# Mutations in a minibinder against a Marinobacterium monooxygenase family protein

The target is an antibiotic biosynthesis monooxygenase family protein from Marinobacterium.

Target sequence: MYARHLTFRSTPDNRPEIEAFAGEVYAFFQTLDGFVSVVFGVSEDETEYGSFSLWDTREAAENAGRRAGEEIATRHKRVMMTKAEVKYFEAFSPAQLNRRD

Starting binder sequence: SKKVVLSPAQIDILRDAFEGAEEDEEMLRYVVARIVEFFTREAGVEEEAIEATAREILSIGKEKGLSFEEFAELVVEKAQELLDAGEAALAQ

Predicted structure:
Amino acid sequence: MYARHLTFRSTPDNRPEIEAFAGEVYAFFQTLDGFVSVVFGVSEDETEYGSFSLWDTREAAENAGRRAGEEIATRHKRVMMTKAEVKYFEAFSPAQLNRRD
Amino acid sequence: SKKVVLSPAQIDILRDAFEGAEEDEEMLRYVVARIVEFFTREAGVEEEAIEATAREILSIGKEKGLSFEEFAELVVEKAQELLDAGEAALAQ
Repeated sequence: MYARHLTFRSTPDNRPEIEAFAGEVYAFFQTLDGFVSVVFGVSEDETEYGSFSLWDTREAAENAGRRAGEEIATRHKRVMMTKAEVKYFEAFSPAQLNRRD
Repeated sequence: SKKVVLSPAQIDILRDAFEGAEEDEEMLRYVVARIVEFFTREAGVEEEAIEATAREILSIGKEKGLSFEEFAELVVEKAQELLDAGEAALAQ
């Protein structure tokens, strides 16, 4: 499994639109093969926003990022005050998580 | 019409992009364009004009070797000019 971490900067005034944008991304991710989960977050001062999504494969995570960028982020460019930074992580689980379920 | 005044968050984002411009000039141009768009979004200003304004701001800043404070003042000035022009066009 692979995690995709995306961040960008914005302002507190943009938070309502960024939350709506996140809702569109979530709904879209649910339609994609290999989607596992996503968490959206914001810094305490509301100037850094991002997501941490989990995918079956790196290719699924990369496809999701490309598709969401083209189909959704283009409509919300005005609230992304910096270009997004994207990082990929090979996911691993502690033995405690693997034992139970 | 409204006065263009950068918020603390906009100043911090702009400063970071300005200080990183030797390594990533495209990020500075992007940030400037987003600030200009923020102030002109209700004035009917086309994205093409916003991008052209951002390129002009970067060109002037590079040519004159502006400090951050001078560069931020230029951003405000150019955003105000574009906002005023957009509002004038809507009034007609």

All structures and outcomes described here are computed predictions, and none has been checked by experiment.

## Round 1: I13N, M27Q, Y30T, R41Q

Together, I13N, M27Q, Y30T and R41Q give a large predicted loss against the starting design, which remains the template, the best design so far. In the template, binder Ile13 lies against target Arg9, Ser10 and Met81, binder Met27 and Tyr30 cover the target stretch from Met80 to Lys83, and binder Arg41 meets target Arg78. The variant has no reliable binding pose, plausibly because its polar replacements remove much of the nonpolar surface.

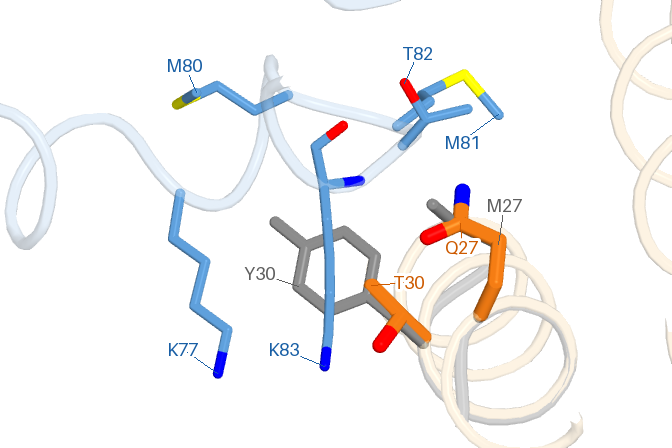
Y30T and M27Q, overlaid on the template's pose near target Met80 to Lys83, with old side chains gray, new ones orange and target residues blue. Here and below, any dashes link polar atoms that lie close in one sampled model; a bond that most other predictions lack is treated as absent in the text.

## Round 2: I13W, D16G, M27D, E51D

Predicted affinity decreases sharply with I13W, D16G, M27D and E51D. Binder Asp16 and Glu51 originally form salt bridges with target Arg9 and Lys77, respectively. Glycine cannot keep the first, and the shorter aspartate may not reach the second. Tryptophan may also crowd the space that binder Ile13 fills, although the variant cannot be placed well enough to tell.

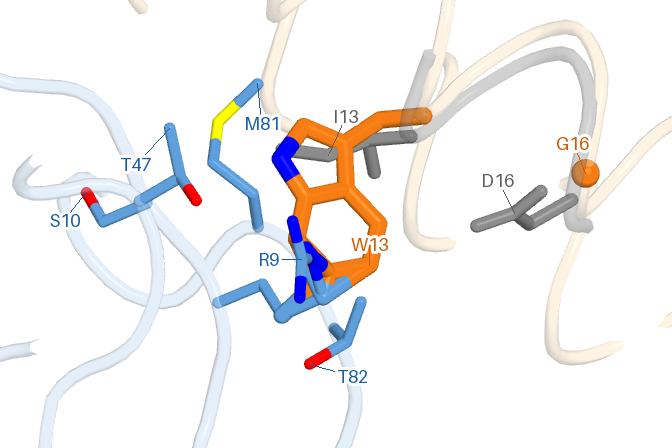
I13W and D16G, with target Arg9, Ser10 and Met81.

## Round 3: D16E, Y30F, R34N, E37Y

The variant carrying D16E, Y30F, R34N and E37Y comes out far behind in the prediction. These mutations alter the binder's salt bridge to target Arg9 along with the face of helix 2 that meets target Lys77, Arg78 and Met80 to Lys83. No dependable pose emerges, and the loss cannot be assigned to any one change.

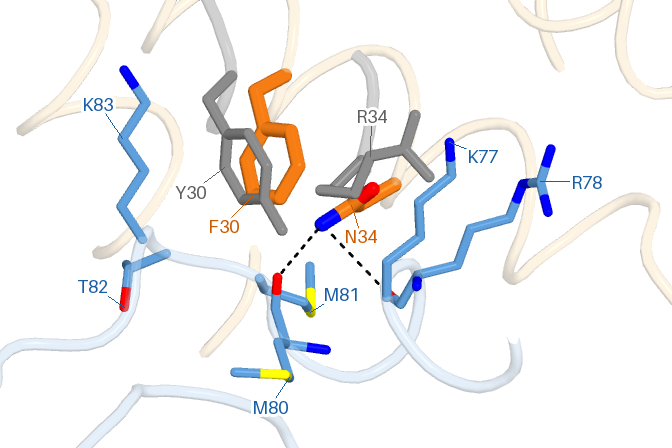
R34N and Y30F, with target Lys77, Arg78 and Met80 to Lys83.

## Round 4: M27E, R34N, E37D, D84E

The combination of M27E, R34N, E37D and D84E is predicted to be harmless but brings no gain, so the template stays. Binder Glu27 keeps contact with target Lys83 but loses Thr82. Binder Asn34 removes a positive charge near target Lys77, still touches Met81 and hydrogen-bonds to the Arg78 backbone. This may offset the weaker contact of binder Asp37 with target Arg78 and the loss of binder Ile35's contact with target Met81. Binder position 84 lies outside the interface.

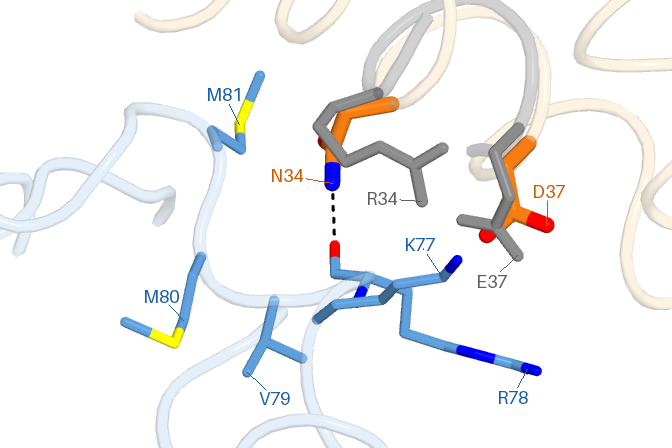
R34N and E37D, with target Lys77 to Met81.

## Round 5: D12Q, I13Y, R34V, R41P

D12Q, I13Y, R34V and R41P are expected to reduce affinity greatly. Binder Asp12 only grazes target Arg9, whereas Ile13, Arg34 and Arg41 all rest against the target. Proline at position 41 may distort helix 2, and tyrosine may fit poorly in place of Ile13. Both explanations come from general chemistry, since the variant's pose is uncertain.

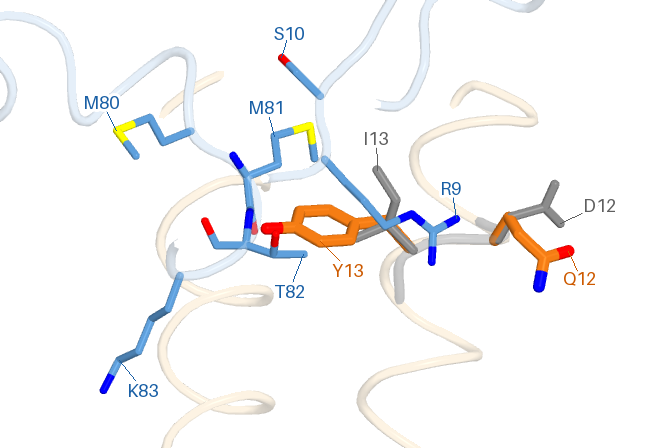
I13Y and D12Q, overlaid on the template's pose near target Arg9, Ser10 and Met81.

## Round 6: E26Q, R41N

With E26Q and R41N, predicted affinity is essentially unchanged, and neither mutation is kept. Binder Gln26 gives up the salt bridge to target Lys83. Binder Asn41 loses the hydrogen bond to the backbone of target Arg78 but stays against that residue, which binder Arg34 now also reaches. The salt bridge seems dispensable, and relief of repulsion between the arginines may compensate for the missing hydrogen bond.

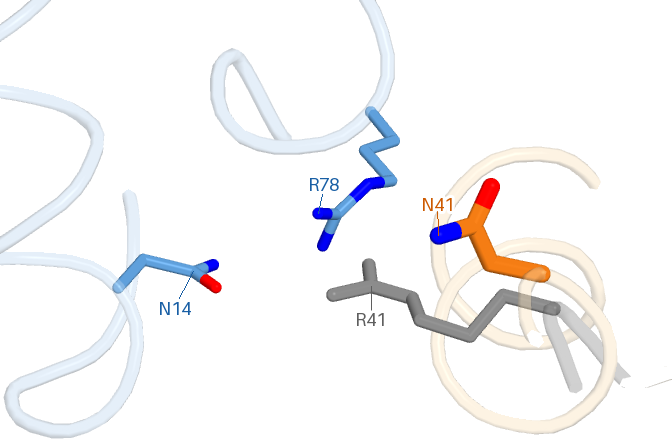
R41N, with target Asn14 and Arg78.

## Round 7: I13Q, E26D, V31L, R41N

A large predicted loss follows from I13Q, E26D, V31L and R41N. The variant has no trustworthy pose, but round 6 shows tolerance for R41N and for losing the salt bridge at binder position 26. Suspicion therefore falls on binder Gln13, which puts an amide in a packing position, and Leu31, which adds bulk where valine lightly brushes target Met81 and Thr82.

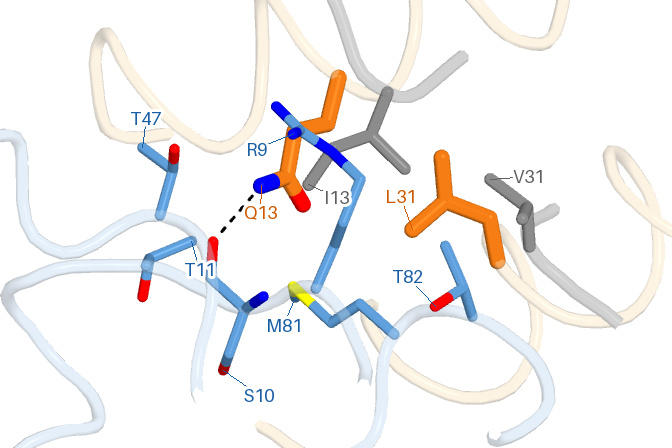
I13Q and V31L, with target Arg9, Ser10, Met81 and Thr82.

## Round 8: I13E, R34F

The pair I13E and R34F is predicted to be very harmful. Both original binder residues touch target Met81, and the new contacts cannot be resolved. Glutamate might seem a good partner for target Arg9, but it would also bring a charge beside the nonpolar methionine. A rigid phenylalanine at binder position 34 could contribute to the loss too.

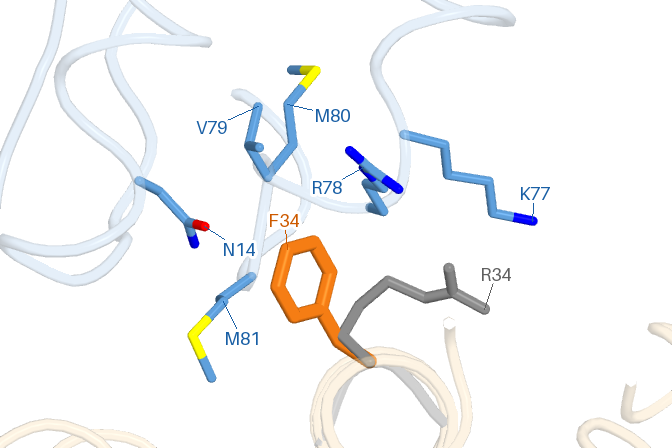
R34F, overlaid on the template's pose near target Asn14 and Lys77 to Met81.

## Round 9: D12L, I35R

D12L and I35R put the variant behind in the prediction, though by less than the preceding pair. Binder Ile35 lies against target Met81 in the template, while binder Asp12 is peripheral. The variant cannot be positioned with confidence. Arginine is probably a poor neighbor for methionine, and both mutations make the binder less negative opposite a site rich in arginine and lysine.

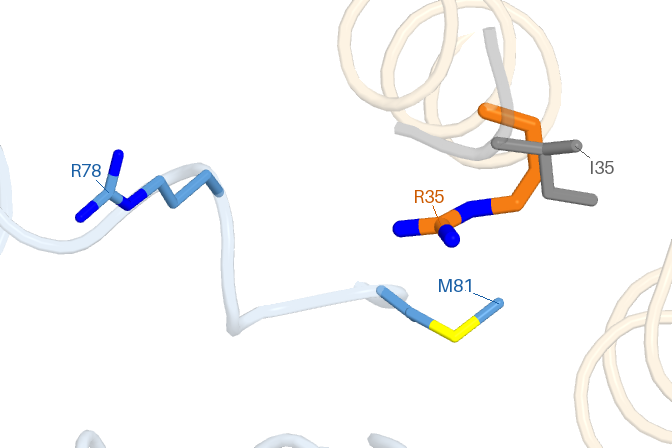
I35R, with target Arg78 and Met81.

## Round 10: I13M, E26D, R34M, I35R

Predicted affinity decreases steeply with I13M, E26D, R34M and I35R. Binder Ile13, Arg34 and Ile35 all border target Met81, and no clear pose survives the changes. Methionine keeps position 13 nonpolar, but because Arg35 recurs from the losing variant of round 9, this result does not establish whether Met13 alone would be tolerated.

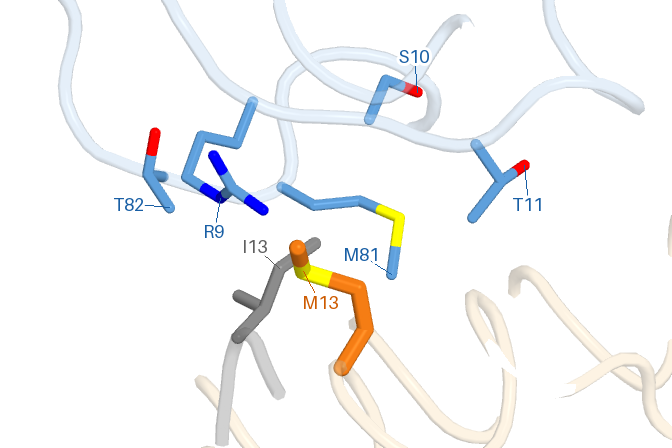
I13M, with target Arg9 to Thr11, Met81 and Thr82.

## Round 11: A9V, M27E, E37D, E73D

A9V, M27E, E37D and E73D come out level with the template in the prediction and are not carried forward. Binder Val9 keeps alanine's contact with target Thr11 and adds Thr47, while binder Ile13 loses target Ser10. Binder Glu27 and Asp37 rest on target Lys83 and Arg78, respectively, and binder position 73 makes no lasting contact. As in round 4, M27E and E37D appear to be tolerated.

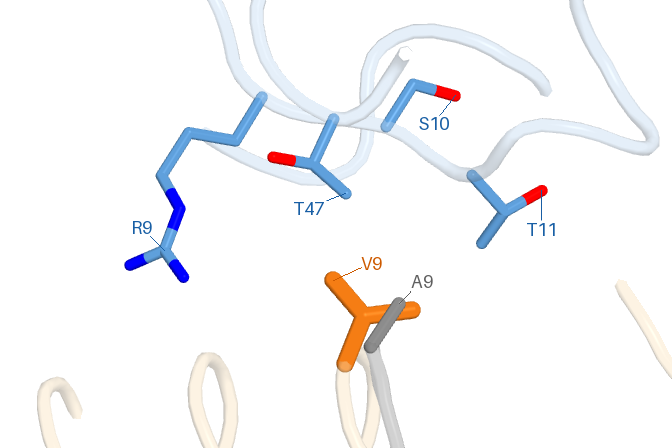
A9V, with target Arg9 to Thr11 and Thr47.

## Round 12: R34A, R41Y

R34A and R41Y yield neither a predicted gain nor a loss, leaving the template as it is. Binder Ala34 still touches target Met81, but both the packing and the like-charge encounter with target Lys77 disappear. Binder Tyr41 lies against target Arg78 and hydrogen-bonds to it. Neither binder arginine seems essential in this template, perhaps because repulsion cancels part of what their contacts provide.

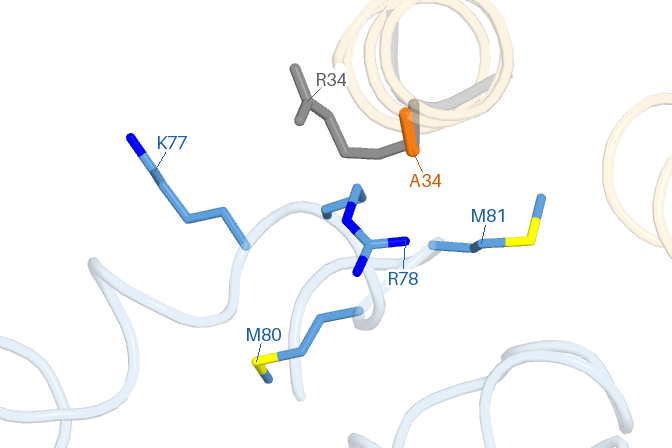
R34A, with target Lys77, Arg78, Met80 and Met81.

## Round 13: Q10M, M27E, Y30F, E37D

The variant carrying Q10M, M27E, Y30F and E37D comes out far ahead in the prediction and becomes the template. Binder Met10 lies against target Thr11, whereas glutamine touches Met81. Binder Phe30 keeps the ring's contacts with target Met81, Thr82 and Lys83 but lacks tyrosine's hydrogen bond to the Met80 backbone. Binder Arg34 now hydrogen-bonds to the backbones of target Lys77 and Met80, and binder Phe38 takes over from Ile35 against target Met81. Binder Glu27 touches target Lys83, while Asp37 hardly reaches target Arg78.

M27E and E37D bring no gain in rounds 4 and 11, which points toward Q10M, Y30F or the combination. Removing the tyrosine hydroxyl may free the target backbone for binder Arg34. That would fit round 3, where Phe30 appears without Arg34 in a losing variant, but no variant isolates the effect.

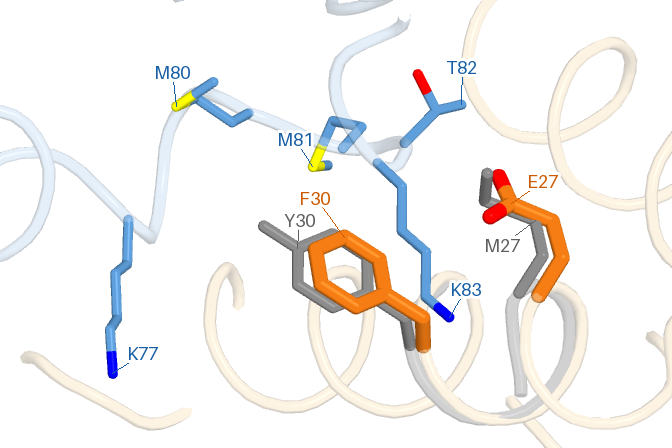
Y30F and M27E, with target Lys77 and Met80 to Lys83.

## Round 14: D12M, E26Q, R34E, E47T

Against the new template, D12M, E26Q, R34E and E47T produce a large predicted loss. Binder Asp12 and Glu26 are marginal here, but Arg34 bonds to the target backbone and Glu47 forms a salt bridge with target Lys77. Glutamate cannot donate arginine's hydrogen bonds, and threonine cannot supply the salt bridge. Either could explain the absence of a well-defined pose.

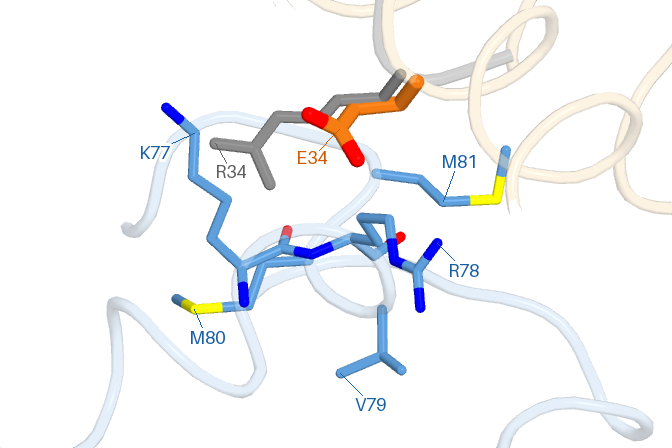
R34E, with target Lys77 to Met81.

## Round 15: I13W, R34W

Introducing I13W and R34W is expected to reduce affinity substantially. Bulky rings replace both binder Ile13, which sits against target Arg9 and Ser10, and binder Arg34, which reaches the backbones of target Lys77 and Met80. The resulting pose is unreliable, but crowding and lost hydrogen bonds are plausible causes.

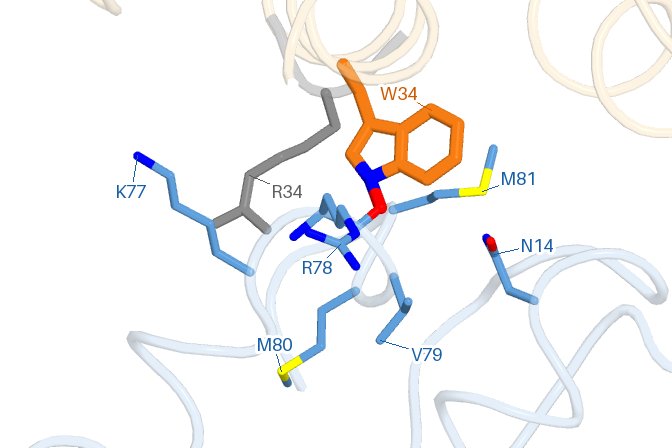
R34W, with target Asn14 and Lys77 to Met81.

## Round 16: S7F, E26R

S7F with E26R is predicted to be strongly harmful. Binder Phe7, in a loop, gains packing against target Thr11 and Asp13, while binder Arg26 skims target Lys83 just as glutamate does. Elsewhere, binder Glu27 loses its contact with target Lys83, and the charge of binder Arg34 comes close to target Lys77. Charge reversal beside a lysine may outweigh the added packing, though phenylalanine could also be shifting the binder unfavorably.

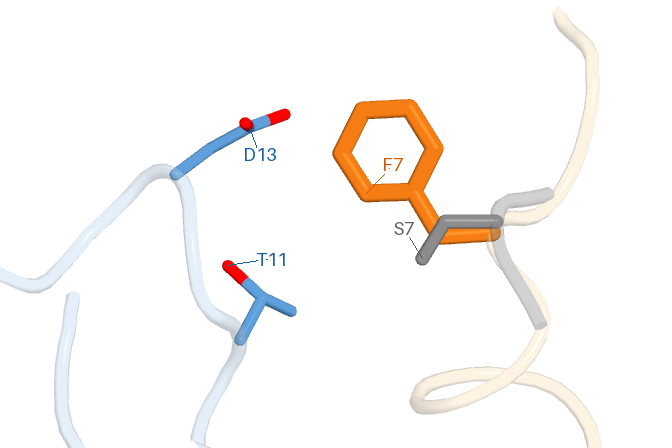
S7F, with target Thr11 and Asp13.

## Round 17: I13R, F30Y, R34L, E42T

I13R, F30Y, R34L and E42T leave the variant far behind in the prediction. It has no credible pose, so the reasons are inferred. Binder Arg13 would face the like charge of target Arg9, and binder Leu34 cannot reproduce arginine's hydrogen bonds. F30Y restores the hydroxyl removed in round 13, while E42T removes a negative charge at the edge of target Arg78.

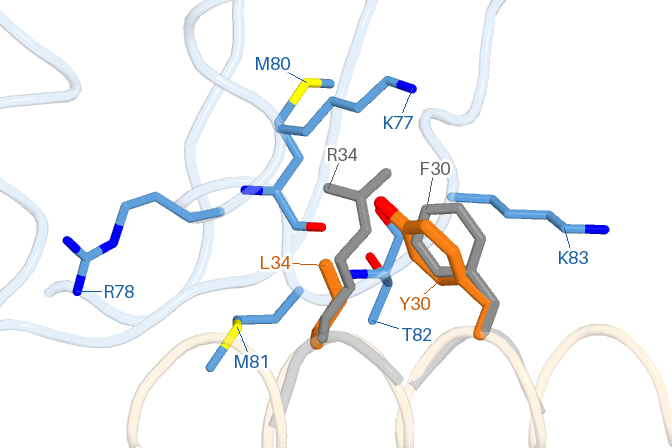
F30Y and R34L, overlaid on the template's pose near target Lys77, Arg78 and Met80 to Lys83.

## Round 18: F39H, T53V

Predicted affinity increases with F39H and T53V, and both enter the template. Neither binder position 39, in helix 2, nor 53, in helix 3, makes a persistent target contact before or after mutation, and binder Phe38 loses its contact with target Met81. The contacts do not explain the gain. An indirect effect on how the binder's helices sit together is possible.

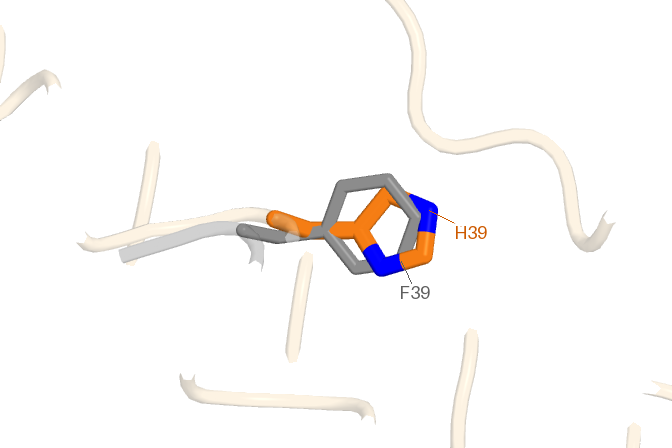
F39H, with no target residue near enough to be drawn.

## The resulting design

The best design overall is that of round 18, which carries Q10M, M27E, Y30F, E37D, F39H and T53V. It comes out far ahead of the start in the prediction, and its interface is modelled with moderate confidence.

Final binder sequence: SKKVVLSPAMIDILRDAFEGAEEDEEELRFVVARIVDFHTREAGVEEEAIEAVAREILSIGKEKGLSFEEFAELVVEKAQELLDAGEAALAQ

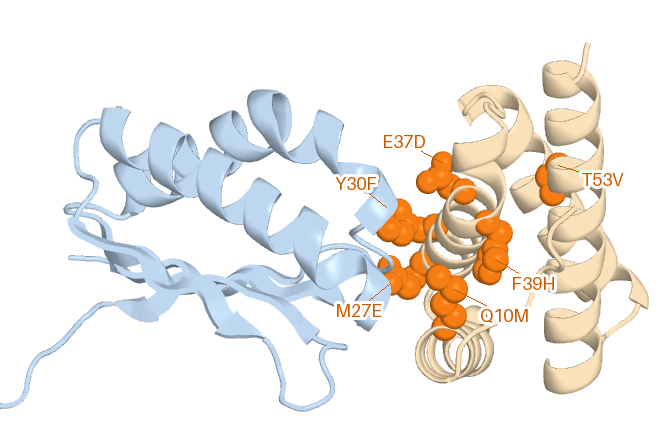
The whole final complex, with the target pale blue, the binder pale orange and side chains that differ from the start as orange spheres.

## What the predictions favor against this target

The predictions favor nonpolar packing around target Met81, bordered by acidic partners for the target's positive residues. On binder helix 1, Ala9 and Met10 meet target Thr11, Met10 and Ile13 meet target Met81, and Asp16 pairs with target Arg9. Isoleucine is the safest choice at position 13: every variant replacing it shows a large predicted loss, although always alongside other mutations.

On helix 2, the favored arrangement has Phe30 against target Met81 to Lys83, with Arg34 donating hydrogen bonds to the backbones of target Lys77 and Met80. Arg34 is replaceable in the starting design but appears important once those bonds form. Binder Glu27 and Val31 add contacts with target Lys83 and Thr82, respectively, and Glu47 on helix 3 pairs with target Lys77. Binder positions 37 and 41 seem more permissive, the first accepting aspartate and the second, in the starting design, asparagine or tyrosine.

The predictions argue against bulky or polar residues at binder position 13, arginine at 26 or 35, proline within helix 2, and removal of the acidic partners of target Arg9 and Lys77. Each of these cautions is inferred from mutations made in combination.